A nanobody against this site on bacterial thioredoxin faces a chemically mixed surface, built mostly from loops. Tryptophan, proline and isoleucine lie close to several acidic side chains, so a binder has to cover nonpolar surface without stranding charges or hydrogen-bonding groups away from water.

Target sequence: MALQITDANFEELVNSGKPMVLDFWAEWCGPCRMVSPIIDELATEYEGRVTIGKMNVDENDDVVGRFGIRNIPTVLFFKDGKMVDKVVGATAKDKFVEKIEAMLK

Starting nanobody: QVQLQESGGGLVQSGGSLRLSCAASRNILDIDRMGWYRQAPGNQRELVASIFNDGSTKYVDSVKGRFTISRDIAENTVYLQMNSLNPEDTAVYYCKGNIGEGYTFYMYWGKGTQVTVSS

Predicted structure:
């Protein structure tokens, strides 16, 4: 299961020394339901190597504002504390895997 | 693109009532969800209530039974009726609208309206 990432723990997690994948979602967001199970699968598969979590945009504003999130679902990819890639909208698991593997090289 | 304008805030005594309004620049039946949020000084902005396109509503526990979200489709306006107010309800109240286009949703915020509840 993917971590719950919030405004309170984001800085610690993004600066942990591991790459990070962050899925922005809300309960009212239909397309988010297509991405969420993919993120949960990836969190299990990359446990210990990549921090993979979700942020509820109805409960958090600071990170949402900081990265200009205007659409959901959006998935951000972080390496060395910096955003390095972004996927907007629903997409297939293989695209996420491709981007995660790029961060691990 | 949606513009949202809140009104109806002000100063009220504990136990009193206020009704907030959020006027939308487009037909609210085309907006998938509208919601009220509040932010007290030094705190994170929090959800208060939502109304969905189909008219269904959701509330956070702290306001259930005291606050009612509603809409007037002809006026393109969403309301928050706030009853039995107490000082902990003091905050800037924001209106938020969410619109889906294709596989993504867009989020639009109002500028906020201040509600101050005196003891």
């Amino acid at each position: 299961m993917a971590l719950q990432i919030t405004d309170a723990n984001f800085e610690e997690l993004v600066n942990s020394g591991k790459p990070m994948v962050l899925d922005f979602w809300a309960e009212w967001c239909g397309p988010c339901r297509m991405v969420s199970p993919i993120i949960d699968e990836l969190a299990t598969e990359y446990e210990g190597r990549v921090t993979i979590g979700k942020m509820n945009v109805d409960e958090n504003d600071d990170v949402v504002g900081r990265f200009g999130i205007r659409n959901i679902p959006t998935v951000l990819f972080f390496k060395d504390g910096k955003m390095v890639d972004k996927v907007v909208g629903a997409t297939a698991k293989d695209k996420f895997v491709e981007k995660i593997e790029a961060m691990l090289k | 693109q949606v513009q949202l304008q809140e009104s109806g805030g002000g100063l009220v005594q504990s136990g009193g009532s206020l009704r907030l309004s959020c006027a939308a620049s487009r037909n609210i039946l085309d907006i998938d969800r509208m919601g009220w949020y509040r932010q007290a000084p030094g705190n994170q902005r929090e959800l208060v209530a939502s109304i969905f396109n189909d008219g269904s509503t959701k509330y956070v526990d702290s306001v259930k039974g005291r606050f009612t979200i509603s809409r007037d489709i002809a006026e393109n306006t969403v309301y928050l009726q706030m009853n039995s107010l107490n000082p902990e309800d003091t905050a800037v109240y924001y209106c938020k609208g969410n619109i889906g286009e294709g596989y993504t949703f867009y989020m639009y915020w109002g500028k906020g309206t201040q509600v101050t509840v005196s003891s």

All structures here are models, and every statement about binding is a prediction drawn from a modeled interface, not a measurement. Residues are numbered sequentially along each chain, without an antibody numbering scheme. Each design adds mutations to the template, the best binder so far. The first template is the starting nanobody, which has no reliable placement on the target.

## Design 1: Y103K+F105L

Y103K+F105L is predicted to be neutral. The mutations replace aromatic rings in CDR3 with a flexible cation and a smaller aliphatic group. Neither this design nor the template docks convincingly, so contacts cannot be compared. The template stays.

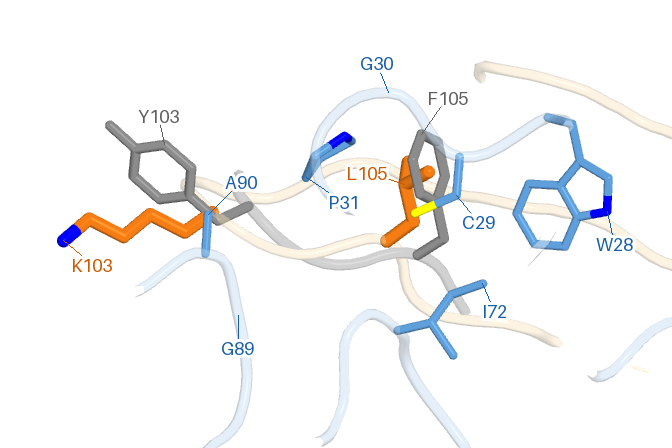
Y103K+F105L near target W28, P31, I72 and A90, with old side chains in gray, new ones in orange and target residues in blue. Dashes in these pictures mark polar contacts in a single prediction; the description keeps to bonds found in a majority of the models.

## Design 2: F52Y+N98L

F52Y+N98L scores below the template and is dropped. It adds a hydroxyl to a CDR2 ring and turns a CDR3 amide into a hydrophobic side chain. The placement remains uncertain, leaving the decline unexplained.

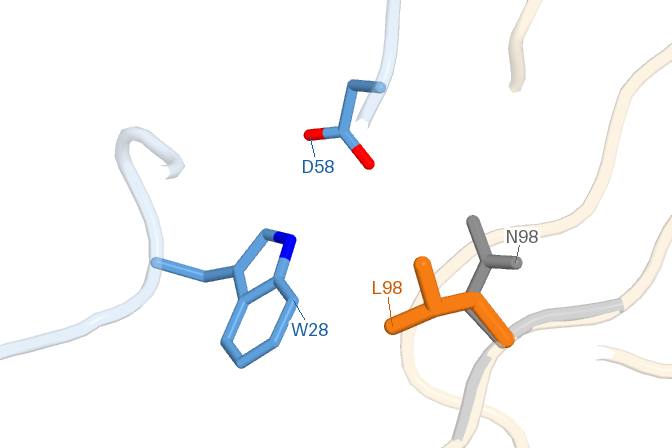
N98L with target W28 and D58, the old binder superimposed on the new pose.

## Design 3: F105L+M107E

F105L+M107E is expected to reduce affinity and is not kept. F105L also appears in the neutral design 1, which casts some suspicion on the new negative charge at CDR3 position 107. However, its partner mutation differs there, and no dependable pose is available to check the idea.

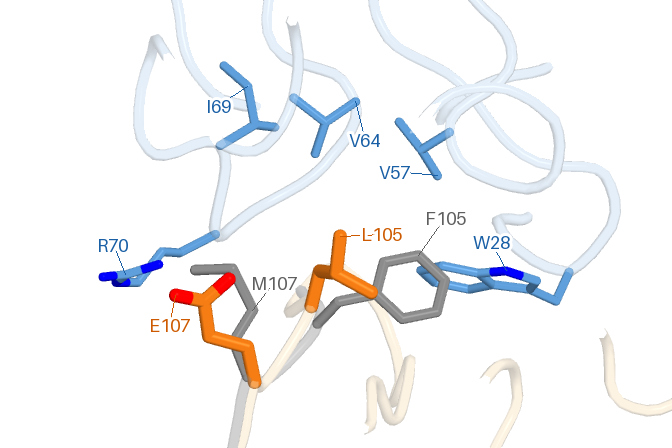
F105L+M107E with target W28, V57, I69 and R70, the old binder superimposed on the new pose.

## Design 4: E101R+Y106F

With E101R+Y106F, predicted affinity is essentially unchanged. Reversing a charge and removing a hydroxyl in CDR3 still gives no settled binding mode, and the starting sequence remains the template.

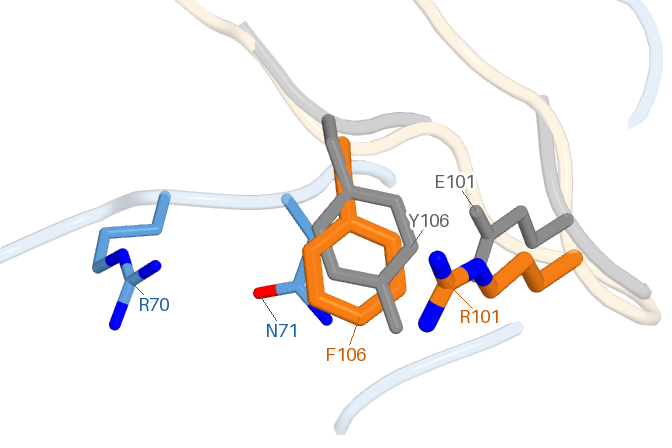
E101R+Y106F beside target R70 and N71.

## Design 5: T104S+F105I

T104S+F105I scores far above the template and replaces it. A credible pose now appears. Binder S104 hydrogen-bonds to target N71, while binder I105 lies against target W28, C29 and P31 and forms a main-chain hydrogen bond with target I72.

Isoleucine is branched at its beta carbon and favors an extended backbone, so it may both fit this nonpolar patch and help CDR3 pair with the target's main chain. Because the mutations arrive together, neither can take sole credit.

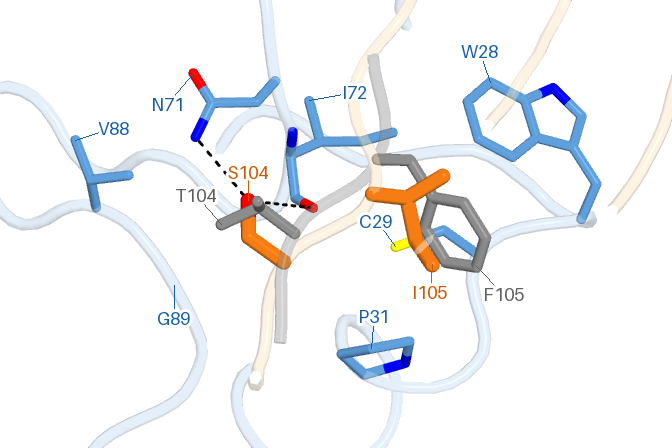
T104S+F105I with target W28, C29, P31, N71 and I72.

## Design 6: R33K+Y103N

R33K+Y103N is predicted to be strongly deleterious. In the template, R33 in the binder's CDR1 rests on target W28, and Y103 in CDR3 touches target A90 and bonds to it backbone to backbone. The mutant has no trustworthy pose. Both mutations remove a broad, flat group, which may cost packing surface. The template is retained.

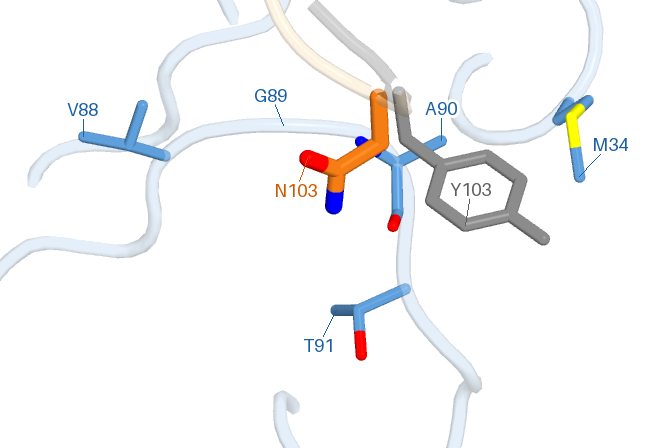
Y103N with target M34, G89 and A90, the variant superimposed on the earlier design's pose.

## Design 7: N98D+G100L

N98D+G100L is expected to enhance affinity, and both CDR3 mutations carry forward. Binder D98 sits against target W28, as the asparagine does in the template. Glycine at position 100 makes no lasting contact, whereas leucine reaches target P31. Extra nonpolar contact with the proline ring is a plausible source of the gain, although the new charge at position 98 may also contribute.

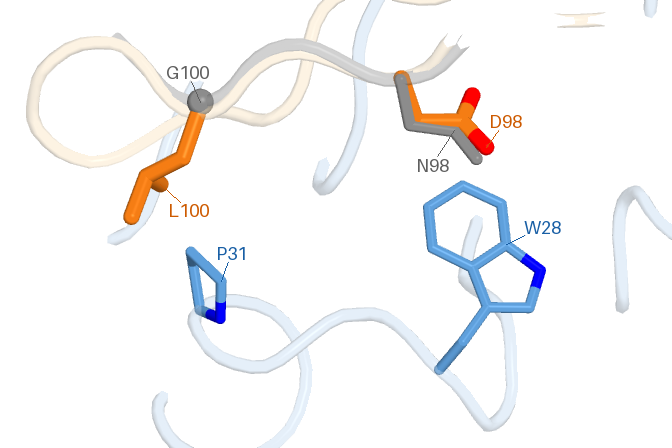
N98D+G100L against target W28 and P31.

## Design 8: R33K+L100R

R33K+L100R scores far below the template and is discarded. Binder K33 keeps the contact with target W28 and adds a salt bridge to target D58, and binder R100 still meets target P31. Elsewhere, binder Y37 comes away from target D58, and binder M107 from target W28 and I72.

The lost packing, or a charge placed against nonpolar proline, may outweigh the added ion pair. A new salt bridge does not guarantee a better prediction.

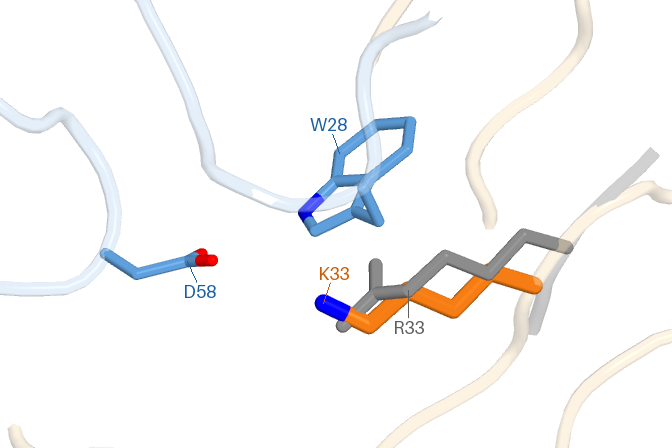
R33K with target W28 and D58.

## Design 9: E101R+S104T

E101R+S104T is expected to enhance affinity greatly and becomes the template. The mutated residues explain little directly. Position 101 has no consistent target contact before or after. The restored binder T104 keeps the hydrogen bond to target N71 but lacks the serine's bond to the backbone of target I72.

The larger change is a shift in pose. Binder D32 now touches target W28, and binder R33 lies against target D58 and forms a salt bridge with it. Binder Y37 gives up its packing on that aspartate and hydrogen-bonds to its backbone instead of its side chain, while binder Q44 loses a hydrogen bond to target D7. In CDR3, Y103 now pairs with the main chain of target I72, and I105 with that of target R70. The mutations may act indirectly, through loop shape or overall charge.

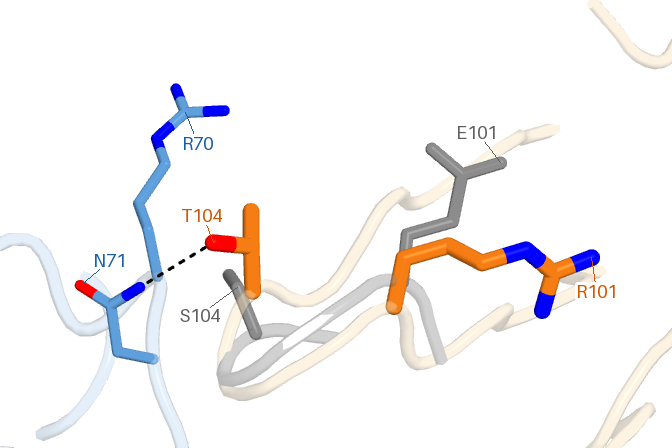
E101R+S104T beside target R70 and N71, the old binder superimposed on the new pose.

## Design 10: R33V+F52D

Predicted affinity falls steeply with R33V+F52D, and the design is set aside. In the template, binder R33 touches target W28 and pairs with target D58, while binder F52 lies on target E27 and W28. Valine cannot form that salt bridge, and aspartate swaps a ring for a negative charge near a glutamate. Either change could explain why no convincing pose remains.

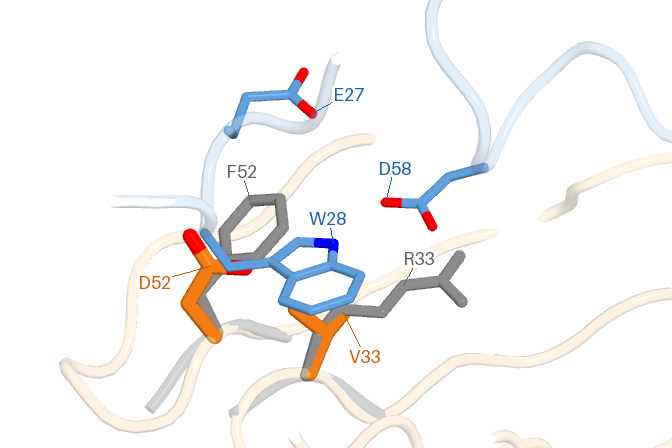
R33V+F52D with target E27, W28 and D58, the variant superimposed on the earlier design's pose.

## Design 11: D32S+Y103D

D32S+Y103D scores below the template, which is kept. Binder S32 loses the aspartate's contact with target W28. Binder Y103 covers target P31 and G89 and hydrogen-bonds to the backbones of target I72 and A90, but D103 engages only A90, through packing and a main-chain bond.

The pose moves, breaking the salt bridge between binder R33 and target D58 and restoring earlier framework contacts of binder Y37 and Q44. A short, charged side chain is probably a poor substitute for a ring on this uncharged surface.

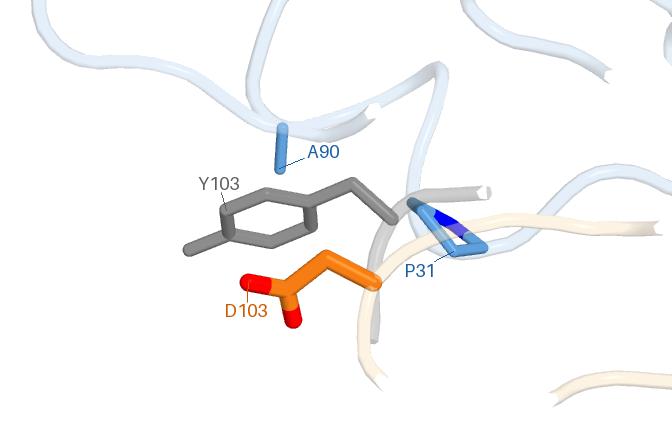
Y103D with target P31 and A90, the old binder superimposed on the new pose.

## Design 12: Y103I+I105M

Y103I+I105M is predicted to be deleterious and is not adopted. Binder I103 touches target G89 and A90 but not P31, and its main-chain bond goes to A90 instead of I72. Binder M105 exchanges the isoleucine's packing on target R70 and I72 for C29 and P31, keeps W28, and moves its main-chain bond from R70 to I72.

CDR3 thus returns to roughly its design 5 arrangement, and binder D32 and R33 lose target W28 and D58, respectively. Hydrophobicity alone does not seem enough to hold the template's pose.

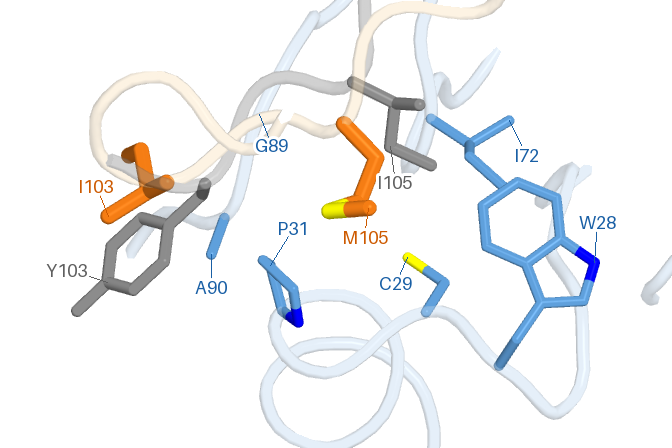
Y103I+I105M with target W28, P31, I72 and A90, the old binder superimposed on the new pose.

## Design 13: F52L+Y103L

F52L+Y103L is expected to reduce affinity sharply, so the template stands. Binder L52 does not maintain the phenylalanine's contacts with target E27 and W28. Binder L103 leaves target P31 and G89 for M34 and A90, bonding to the A90 backbone. As the pose shifts, binder L100 picks up target P31, but binder D32 leaves target W28. Leucine may lack the reach and flat face of the rings it replaces.

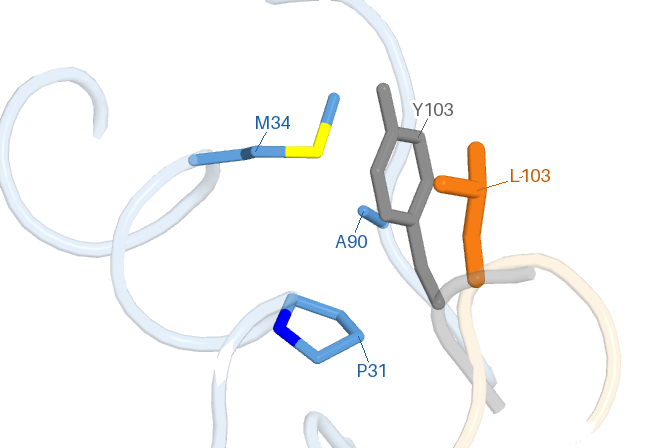
Y103L with target P31, M34 and A90, the old binder superimposed on the new pose.

## Design 14: K58N+D98K

K58N+D98K scores far below the template and is rejected. In the template, K58 in the binder's CDR2 forms salt bridges with target E27 and E59. Binder D98 touches target W28 and sits near the like charge of target D58, so lysine looks attractive there on paper.

Yet the mutant cannot be placed reliably. Losing the CDR2 salt bridges may outweigh any benefit, or lysine may fit poorly at position 98. This pair cannot distinguish the two.

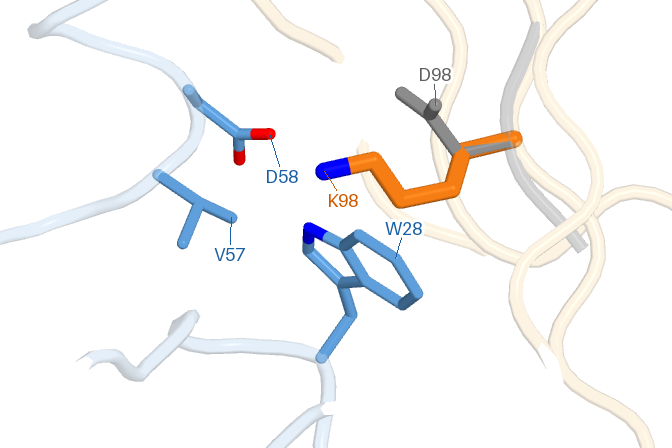
D98K with target W28, V57 and D58, the variant superimposed on the earlier design's pose.

## Design 15: L100W+Y103M

L100W+Y103M brings a large drop in predicted affinity and is not carried forward. Binder L100 nestles against target W28, C29 and I72, whereas W100 touches only target G30, suggesting that the indole is too bulky for that space. Binder M103 settles on target M34 and A90, much like the leucine in design 13. The displaced pose also loses the contact between binder D32 and target W28 and the salt bridge between binder R33 and target D58.

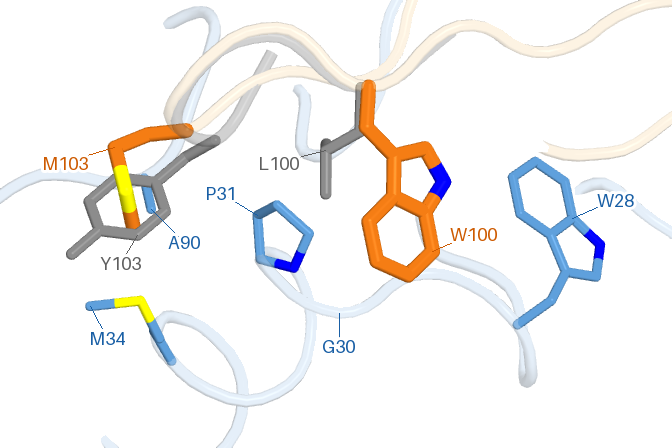
L100W+Y103M with target W28, G30, M34 and A90, the old binder superimposed on the new pose.

## Design 16: F52M+I105E

F52M+I105E is predicted to be deleterious, leaving the template in place. Binder M52 has no stable hold on target E27 or W28. Binder E105 touches target W28 and C29, loses the packing on R70 and I72, and bonds to the main chain of I72 instead of R70. The pose shifts, and new contacts from binder Q44 to target D7 and D61 apparently do not compensate. Both the missing ring and a carboxylate on a nonpolar patch could contribute.

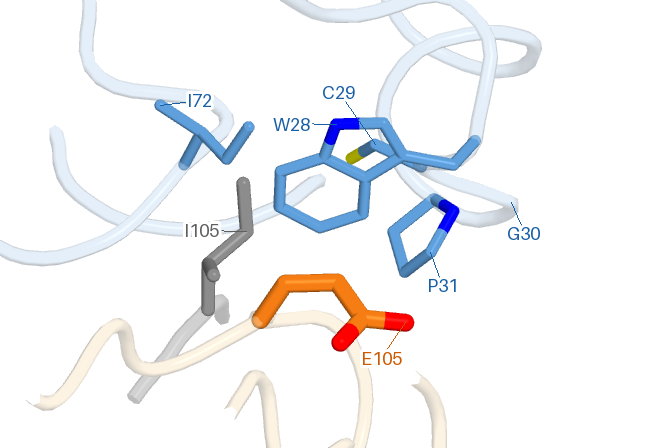
I105E with target W28, C29, P31 and I72, the old binder superimposed on the new pose.

## What the target favors

The best binder is design 9, which scores far above the start and has a confidently modeled interface. Its net mutations are N98D+G100L+E101R+F105I.

Final nanobody: QVQLQESGGGLVQSGGSLRLSCAASRNILDIDRMGWYRQAPGNQRELVASIFNDGSTKYVDSVKGRFTISRDIAENTVYLQMNSLNPEDTAVYYCKGDILRGYTIYMYWGKGTQVTVSS

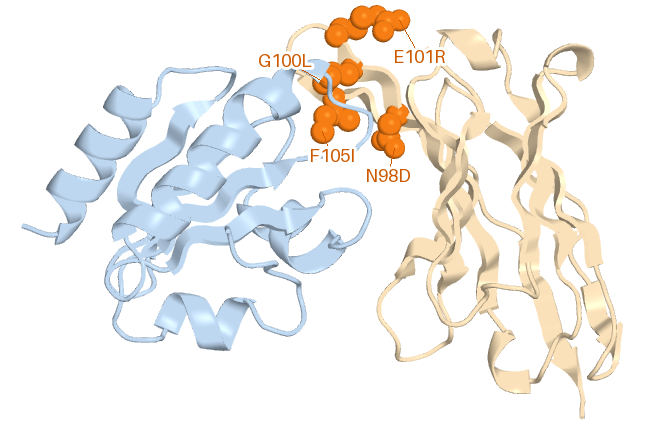
The final complex, with the target in pale blue, the binder in pale orange and side chains that differ from the start as orange spheres.

The predictions favor surrounding target W28, here with binder D32, R33, F52, D98, L100 and I105. Medium-sized aliphatic side chains suit positions 100 and 105, and aromatic rings suit 52 and 103. Binder Y103 and I105 also pair with the target's main chain at I72 and R70, while the small hydroxyl side chain of binder T104 reaches target N71.

The target's acidic residues are best met with positive charge: binder R33 pairs with target D58, binder K58 with target E27 and E59, and framework R45 with target D61. Framework Y37 and L47 add contacts to target D58 and E59, respectively.

The predictions argue against losing the rings at binder positions 52 and 103, replacing R33 or K58, enlarging or charging position 100, and placing an acid at 105. Since every design changes a pair of residues, these preferences are inferences, firmest where they recur with different partners, as at positions 33, 52 and 103.